# Mutating an antibody against ARHGEF33

The starting design is an antibody Fv that sits on a mostly helical surface of its target, human Rho guanine nucleotide exchange factor 33 (ARHGEF33).

Target: KRQTVALELLESERKYVINISLILKIKATFQGSDGKRNSKERSLFPGSLRYLVQQHLDLLHALQERVLKWPRQGVLGDLFLKLTNDENNFLDYYVAYLRDLPECISLVHVVVLKEGDEEIKSDIYTLFFHIVQRIPEYLIHLQNVLKFTEQEHPDYYLLLVCVQRLRVFISHYTLL

Starting design: VH: QVQLVESGGGVVQPGRSLRLSCTASGFTFSWYYMHWVRQAPAKGLEWVADISWDGRHKYYADSVKGRFTFSRDNSQDTLYLQLNSLRPEDTAVYYCARNSFYDTAADAFDIWGQGTMVTVSS VL: AIRMTQSPSSFSASTGDRVTITCRASEGISERVAWYQQKSGKAPKFLIYAASTLQSGVPSRFSGSGSGTDFTLTINSLQSEDFATYYCQQYLSLPYTFGQGTRVEIT

Structure prediction before any mutation:
């Protein structure tokens, strides 16, 4: 049943990445926004956005390779350990994203209201929060994989470390 | 194996309409943003429009905005481009193209059709 | 819109030559550049993305470099099948735009 839960994680990641890629397309419709960033003007979109989307896509590709060619005693914990280790900066970029987000939301409110396009505003807000929610969702997915992982399995302690790292990260940012 | 095939081009008078189609095969069509890119005779490439994987978000080049309508039917793996109020400057080969983001993280065009020719002349 | 300007517009070369094509963006686009090859009467073929990463199946004699505003496509030893028109494309912002093309002709 580990393979079934691993396939659910893969499919969830595929749907997530496809969905959030829309935020980059929406960002691309704002001509001159990157040029205004070079002049230190505020951006409607968090600065770490492109990096985070790239990391989520890289994870998707790694999951596809691992899960679709599921080896005997398949392991997932190494992928998430790599993603969350200090050298990767992934969680640091998530911190930057969370710090930027309130101001980005405020600017979207001001800019979109001037232009009167409520549908684009709703889409931007939804996508911003999908990215916020993804770390807790990874925790839930990894807990489900761990549930069907016997203690003797090579993935058991890898998953425990991953779950602990994600739990600590989430608790740190909910105490604000 | 991965293939895009355009159709519906032809010769029309200014002010008339055409509908272009693009049929996809060999990949999961509903995962990809899709685009139209055109090329006037002996000229360079011009991006025309994009459409999201689900068909809900569309963006058009200024030169065609208000006249062209992009849509997709994911059950038929087919793209449509409605060309209205055609002008002589719309004369071009029209290519449909697959956005490479899902595979490369780049908004480039990794798969192109063979193109269909639209000629607008009196 | 971000303009992409290629140089030269055309030039003649012989097989075995090292060919360099440049592309300049009207504003900084980081590494968000792709390159395409187009032979007469054919659709463009995807060569390079992210300024320097070769698409699968592209011969290693092709390379790309650059960041910011200045980008280069290099063919290290031109082969007979490489005579074509080459385009750069930015994908930082919509509308995505192409350079005007560089035609590589046989001497």
């Amino acid at each position: 049943k580990r393979q079934t839960v691993a396939l659910e994680l893969l499919e969830s990641e595929r749907k997530y990445v496809i969905n959030i890629s829309l935020i980059l397309k929406i960002k691309a419709t704002f001509q001159g926004s990157d040029g205004k960033r070079n002049s230190k003007e505020r951006s409607l979109f968090p600065g770490s956005l492109r990096y985070l989307v790239q990391q989520h896509l890289d994870l998707l590709h790694a999951l596809q390779e691992r899960v679709l060619k599921w080896p005997r005693q398949g392991v997932l914990g190494d992928l998430f350990l790599k993603l969350t280790n200090d050298e990767n900066n992934f969680l640091d970029y998530y911190v930057a994203y969370l710090r930027d987000l309130p101001e980005c939301i405020s600017l979207v409110h001001v800019v979109v209201l001037k232009e009167g396009d409520e549908e684009i505003k709703s889409d931007i807000y939804t996508l911003f929060f999908h990215i916020v929610q993804r770390i807790p969702e990874y925790l839930i997915h990894l807990q489900n994989v761990l549930k069907f992982t016997e203690q003797e399995h090579p993935d058991y302690y890898l998953l425990l470390v991953c779950v602990q790292r994600l739990r600590v990260f989430i608790s740190h940012y909910t105490l604000l | 194996q991965v293939q895009l095939v355009e159709s519906g081009g032809g010769v029309v008078q200014p002010g008339r309409s055409l509908r272009l189609s693009c049929t996809a095969s060999g990949f999961t069509f509903s995962w990809y943003y899709m685009h139209w890119v055109r090329q006037a005779p002996a000229k360079g490439l011009e991006w025309v429009a994009d459409i999201s994987w689900d068909g809900r978000h569309k963006y058009y080049a200024d030169s065609v905005k208000g006249r062209f309508t992009f849509s997709r039917d994911n059950s038929q793996d087919t793209l449509y481009l409605q060309l209205n109020s055609l002008r002589p400057e719309d004369t071009a080969v029209y290519y449909c193209a697959r956005n490479s983001f899902y595979d490369t993280a780049a908004d480039a065009f990794d798969i192109w059709g063979q193109g269909t020719m639209v000629t607008v002349s009196s | 819109a971000i303009r992409m300007t290629q140089s030269p517009s055309s030039f003649s070369a012989s097989t075995g030559d090292r060919v360099t094509i440049t592309c300049r963006a009207s504003e900084g686009i980081s590494e968000r550049v792709a390159w395409y090859q187009q032979k007469s009467g054919k659709a463009p073929k995807f060569l390079i993305y992210a300024a320097s990463t070769l698409q699968s199946g592209v011969p290693s004699r092709f390379s790309g470099s650059g960041s910011g505003t200045d980008f280069t496509l290099t063919i290290n030893s031109l082969q007979s099948e490489d005579f074509a028109t080459y385009y750069c494309q930015q994908y930082l912002s919509l509308p995505y735009t192409f350079g005007q093309g560089t035609r590589v002709e046989i001497t």

All structures and binding changes here are computed predictions, not observations. Numbering runs sequentially along each chain and follows no antibody scheme.

In CDR-H3, heavy Tyr102 lies against target Arg14, Ile18 and Leu60 and hydrogen-bonds to Arg14 and Gln64. Heavy Phe101 rests on target Ser21, Leu24 and Val53, while heavy Asp107 pairs with target Lys25. Heavy Trp31, Tyr33, Trp53, His57 and Tyr59 line the target helix from Arg14 to Thr29. Light Leu94 meets target Ala28 and Thr29, and light Arg32 lies against target Arg50.

Each design is built from and compared with the template, the best design so far.

## 1. Heavy W53Y and light L92H

In the model, do these mutations tighten or loosen the complex?

Prediction: They loosen it, and the template stays.

Heavy Trp53 covers target Ile18 and Asn19. The smaller tyrosine still meets Ile18 but trades packing on Asn19 for a hydrogen bond, and heavy His57 loses target Asp123. Light residue 92 only grazes the target either way. Reduced packing may be the cost, though neither mutation is tested alone.

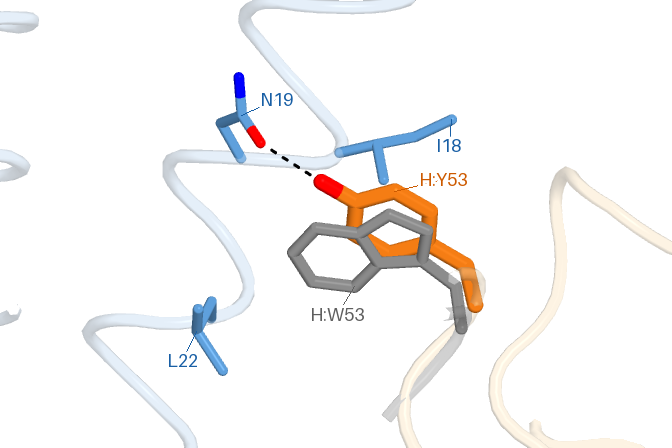
Heavy W53Y, with the old side chain gray, the new one orange, and target Ile18, Asn19 and Leu22 blue. Throughout, dashed lines are the polar contacts of just the one model drawn; the description keeps to bonds found in a majority of the models.

## 2. Heavy N99Q and Y102M

Should this pair be a priority when choosing binders to make?

Prediction: No, computed binding falls sharply.

The model cannot place this antibody reliably, so there are no new contacts to read. In the template, heavy Asn99 only brushes target Lys25, whereas heavy Tyr102 both packs and hydrogen-bonds. Methionine lacks its ring and hydroxyl, a plausible but unproven cause.

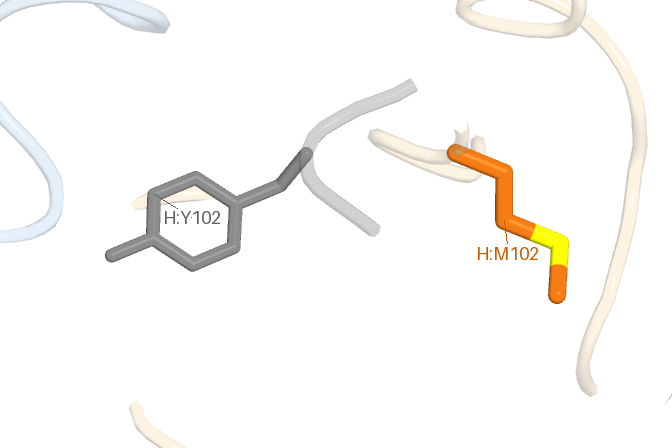
Heavy Y102M, with the old binder laid onto the new pose.

## 3. Heavy N99S and light L94F

Is this design predicted to improve on the template?

Prediction: No, it is a large step backward.

Again no dependable pose emerges. Light Leu94 normally fits against target Ala28 and Thr29, with a backbone hydrogen bond to Ala28. A bulkier ring might upset that close approach, but its effect cannot be separated from shortening heavy Asn99.

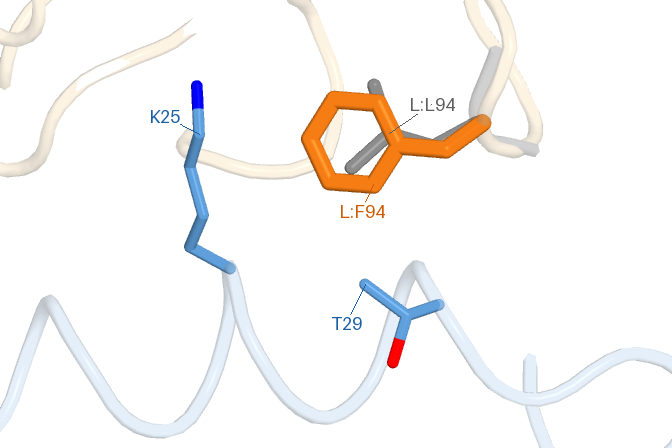
Light L94F near target Lys25 and Thr29, with the old binder laid onto the new pose.

## 4. Heavy N99D and A105G

Is this pair an upgrade?

Prediction: Yes, a large upgrade in modelled binding, and both mutations enter the template.

Heavy Asp99 turns a glancing contact with target Lys25 into a salt bridge, and light Tyr96 gains a hydrogen bond to the same lysine. Aspartate supplies a complementary charge with almost no change in size. Heavy Gly105, like the alanine, only skims target Gln54 and Leu57, and now Arg50 too. It may let the loop settle more easily, so either mutation could contribute.

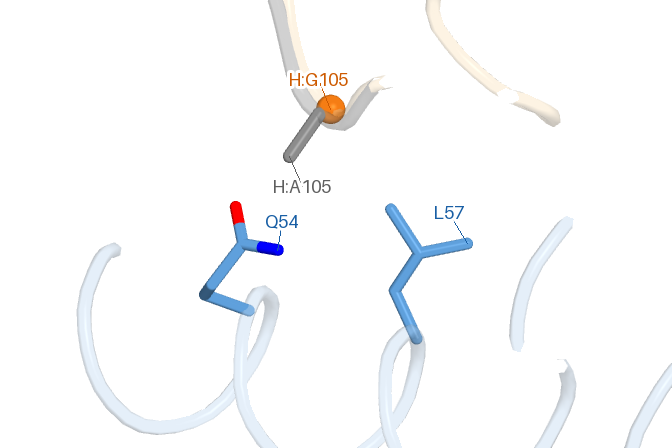
Heavy A105G beside target Gln54 and Leu57.

## 5. Heavy H35Y and Y102E, light S93Y

What is their expected effect on binding?

Prediction: Negative, and strongly so.

Heavy Glu102 keeps the backbone hydrogen bond to target His61 but loses tyrosine's contacts with target Arg14, Ile18, Leu60 and Gln64. A carboxylate probably suits this partly hydrophobic patch poorly, despite the arginine. New hydrogen bonds from heavy Tyr35 to target Lys25 and light Tyr93 to target Gln31 do not rescue the design.

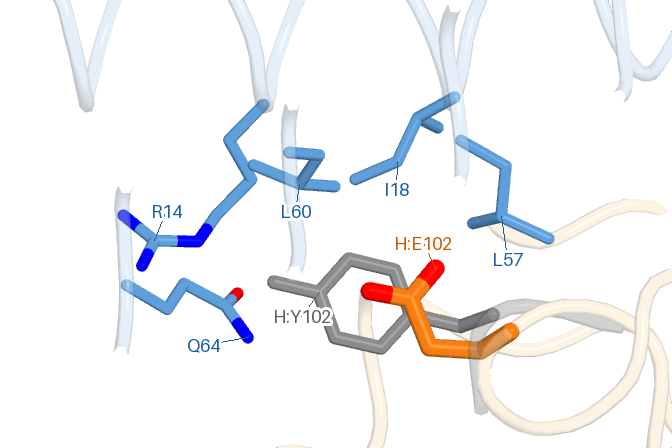
Heavy Y102E with target Arg14, Ile18, Leu57, Leu60 and Gln64.

## 6. Heavy T104F and G105A

Does the modelled complex tighten or loosen?

Prediction: It loosens greatly.

Heavy Thr104 and Gly105 make only faint contact around target Gln54 and Leu57, and the mutant has no trustworthy pose. Added bulk or lost glycine flexibility could distort CDR-H3, but contacts cannot settle this.

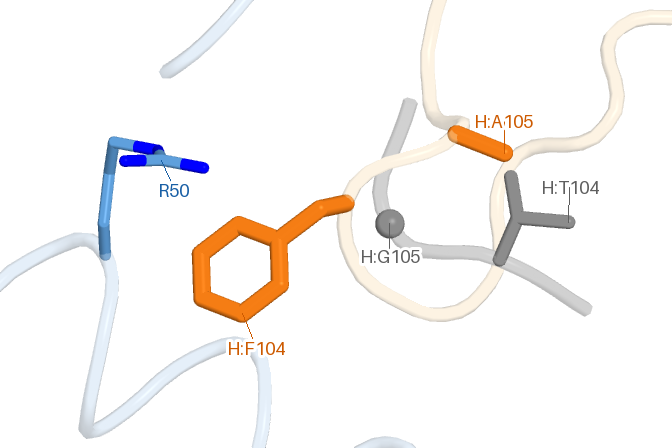
Heavy T104F and G105A near target Arg50, with the old binder laid onto the new pose.

## 7. Heavy W53M and G105A

Does this design deserve priority?

Prediction: No, expected binding drops steeply.

Methionine removes the broad heavy-chain ring covering target Ile18, Asn19 and Leu22, and the resulting placement is uncertain. Both designs that restore heavy Ala105 fare badly, suggesting that glycine matters. However, each carries another mutation, and the starting design docks with alanine there.

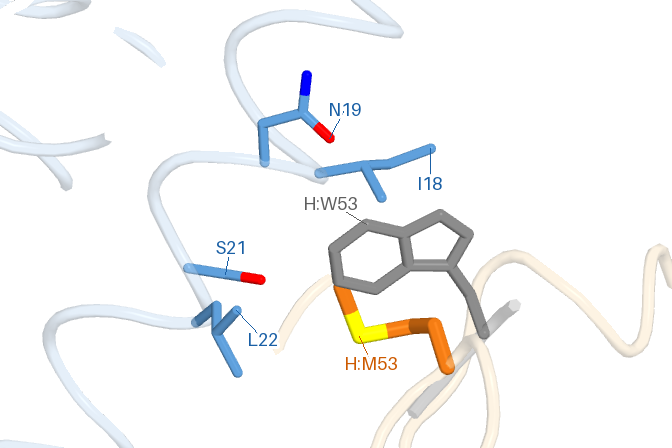
Heavy W53M with target Ile18, Asn19, Ser21 and Leu22.

## 8. Heavy H35D and D103Q, light R32W

Does the model rate this design above the template?

Prediction: Yes, it is an improvement, and all three mutations are carried forward.

Light Arg32 holds a positive charge beside target Arg50. Tryptophan removes that repulsion and lies against both Arg50 and target Tyr51. Heavy Asp35 makes no consistent target contact, and heavy residue 103 still only brushes target His61. The tryptophan is thus the likeliest contributor, though no design isolates it.

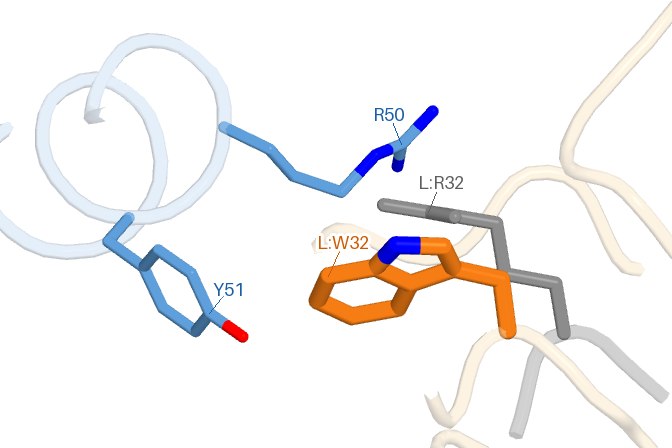
Light R32W beside target Arg50 and Tyr51.

## 9. Heavy T104H

Is this mutation an upgrade?

Prediction: No, more of a sidegrade in the model, so the template stays.

Heavy Thr104's backbone hydrogen bond to target Gln54 gives way to faint histidine contacts with target Gln54, Leu57 and His61. Elsewhere, heavy Arg56 gains salt bridges while light Glu27 loses one, so the changes may offset each other.

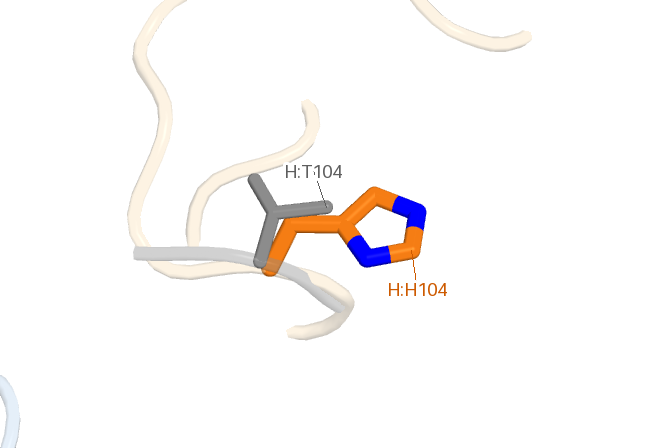
A close-up of heavy T104H.

## 10. Heavy Y33F and D50E

What verdict describes their computed effect on binding?

Prediction: Neutral, and neither is kept.

Without the hydroxyl, heavy Phe33 loses hydrogen bonds to target Ser21 and the Leu22 backbone, but its ring rests on Leu22 and Lys25. Heavy Glu50 preserves aspartate's salt bridge to target Lys25. Retaining the ring and the charge appears sufficient.

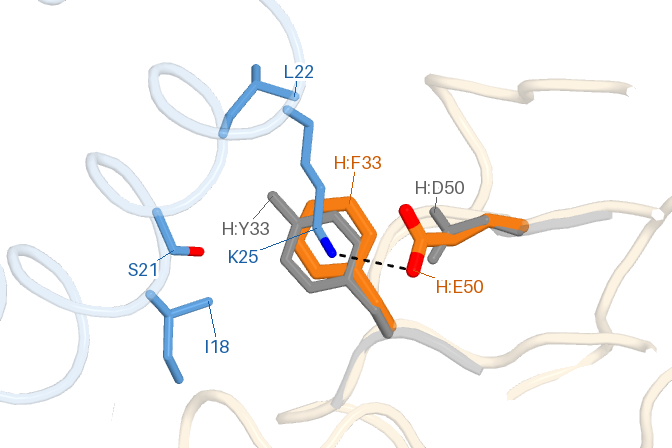
Heavy Y33F and D50E with target Ile18, Ser21, Leu22 and Lys25.

## 11. Heavy H57L and T104S

Is the modelled complex tighter or looser with this pair?

Prediction: Neither; it is about the same, and the template stands.

Heavy residue 57 exchanges contacts with target Leu22 and Asp123 for packing against target Ile26. Heavy Ser104 keeps the backbone hydrogen bond to target Gln54, which evidently does not need threonine's methyl group.

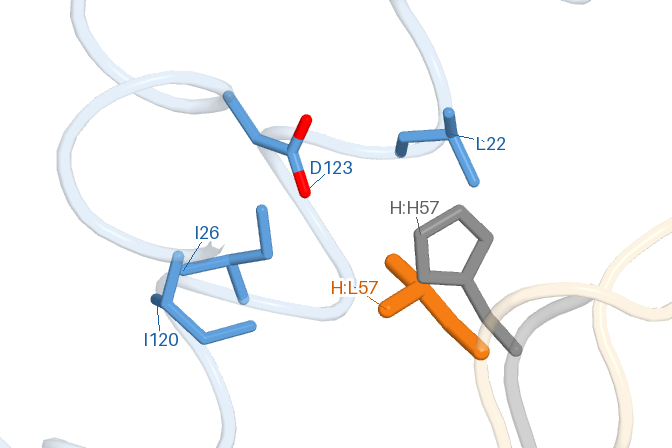
Heavy H57L with target Leu22, Ile26, Ile120 and Asp123.

## 12. Heavy Y33W and A106D

Should this design move up the queue for making?

Prediction: Yes, though computed binding rises only slightly. It becomes the template.

Heavy Trp33 keeps a hydrogen bond to target Ser21 and spreads its larger ring over Leu22 and Lys25. Heavy Asp106 forms a salt bridge with target Arg50, which alanine hardly reaches. Meanwhile, heavy Asp107 loses its bridges to target Lys25 and Arg50, which may explain the small net gain.

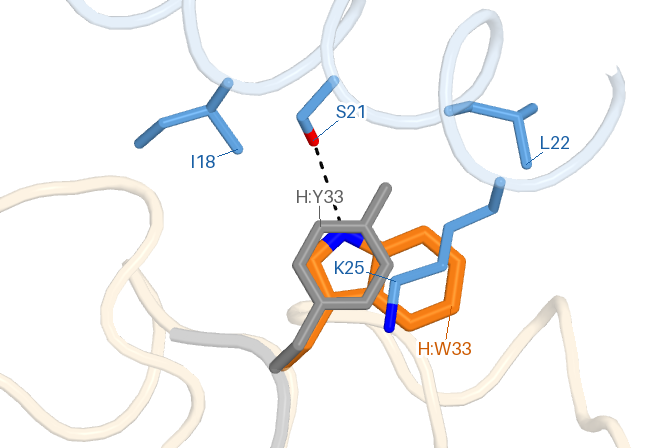
Heavy Y33W with target Ile18, Ser21, Leu22 and Lys25.

## 13. Heavy H57I and Y102N

Is this pair predicted to better the template?

Prediction: No, it is a step backward.

Heavy Ile57 meets target Leu22 as histidine does. Heavy Asn102 retains only the backbone hydrogen bond to target His61, giving up target Arg14, Ile18, Leu60 and Gln64. As with methionine and glutamate, the missing tyrosine ring and hydroxyl are the likely problem.

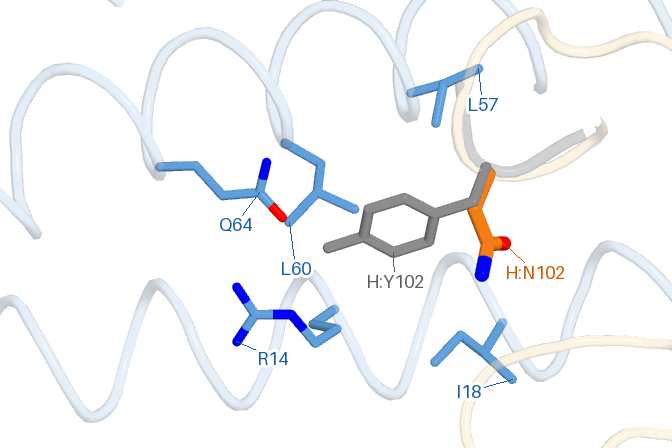
Heavy Y102N with target Arg14, Ile18, Leu57, Leu60 and Gln64.

## 14. Heavy H57F

Does this mutation count as an upgrade?

Prediction: No, the model makes it a sidegrade, and it is not kept.

Heavy Phe57 keeps contact with target Leu22 and adds Asp123, while heavy Gly105 loses its backbone hydrogen bond to target Arg50. Together with the leucine design, this suggests that heavy position 57 is tolerant.

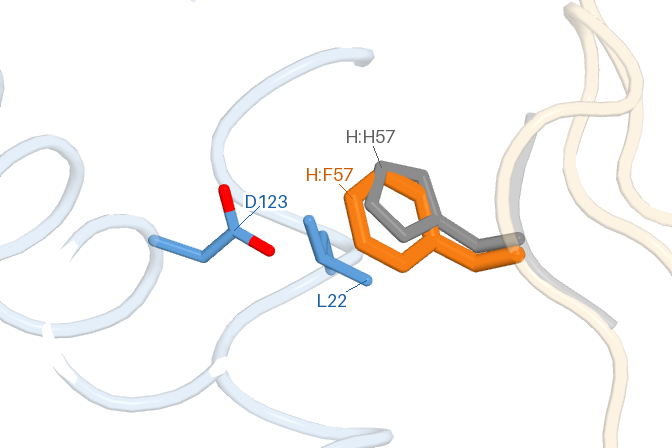
Heavy H57F beside target Leu22 and Asp123.

## The best design

Design 12 is the best overall, with a confidently modelled interface and far better predicted binding than the start. It carries heavy Y33W, H35D, N99D, D103Q, A105G and A106D, plus light R32W.

Final design: VH: QVQLVESGGGVVQPGRSLRLSCTASGFTFSWYWMDWVRQAPAKGLEWVADISWDGRHKYYADSVKGRFTFSRDNSQDTLYLQLNSLRPEDTAVYYCARDSFYQTGDDAFDIWGQGTMVTVSS VL: AIRMTQSPSSFSASTGDRVTITCRASEGISEWVAWYQQKSGKAPKFLIYAASTLQSGVPSRFSGSGSGTDFTLTINSLQSEDFATYYCQQYLSLPYTFGQGTRVEIT

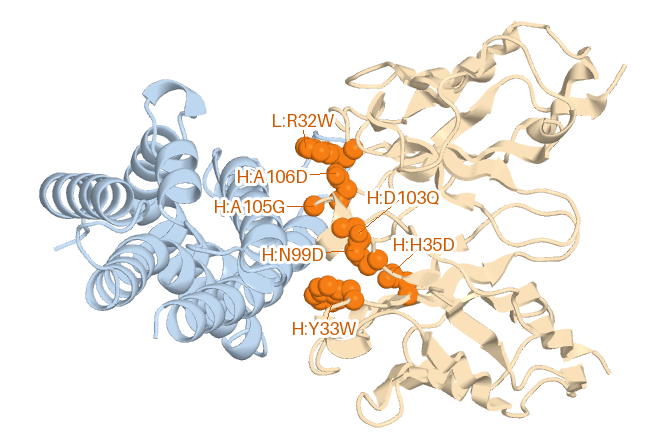
The final complex, with the target pale blue, the binder pale orange and side chains that differ from the start as orange spheres.

## What this target wants

The predictions favor aromatic side chains along the target's helices: heavy Trp31, Trp53, Phe101, a ring at heavy 33, and especially heavy Tyr102. They also favor acids facing the target's positive charges, with heavy 50 and 99 at Lys25 and heavy 106 at Arg50. The best designs have tryptophan at light 32 and glycine at heavy 105, while heavy 57 and 104 accept some variation.

The predictions argue against replacing heavy Tyr102, shrinking heavy Trp53 or leaving a positive charge beside target Arg50. Phenylalanine at light 94 or heavy 104 also warrants caution. Because most mutations come in groups, these preferences are inferences about individual positions.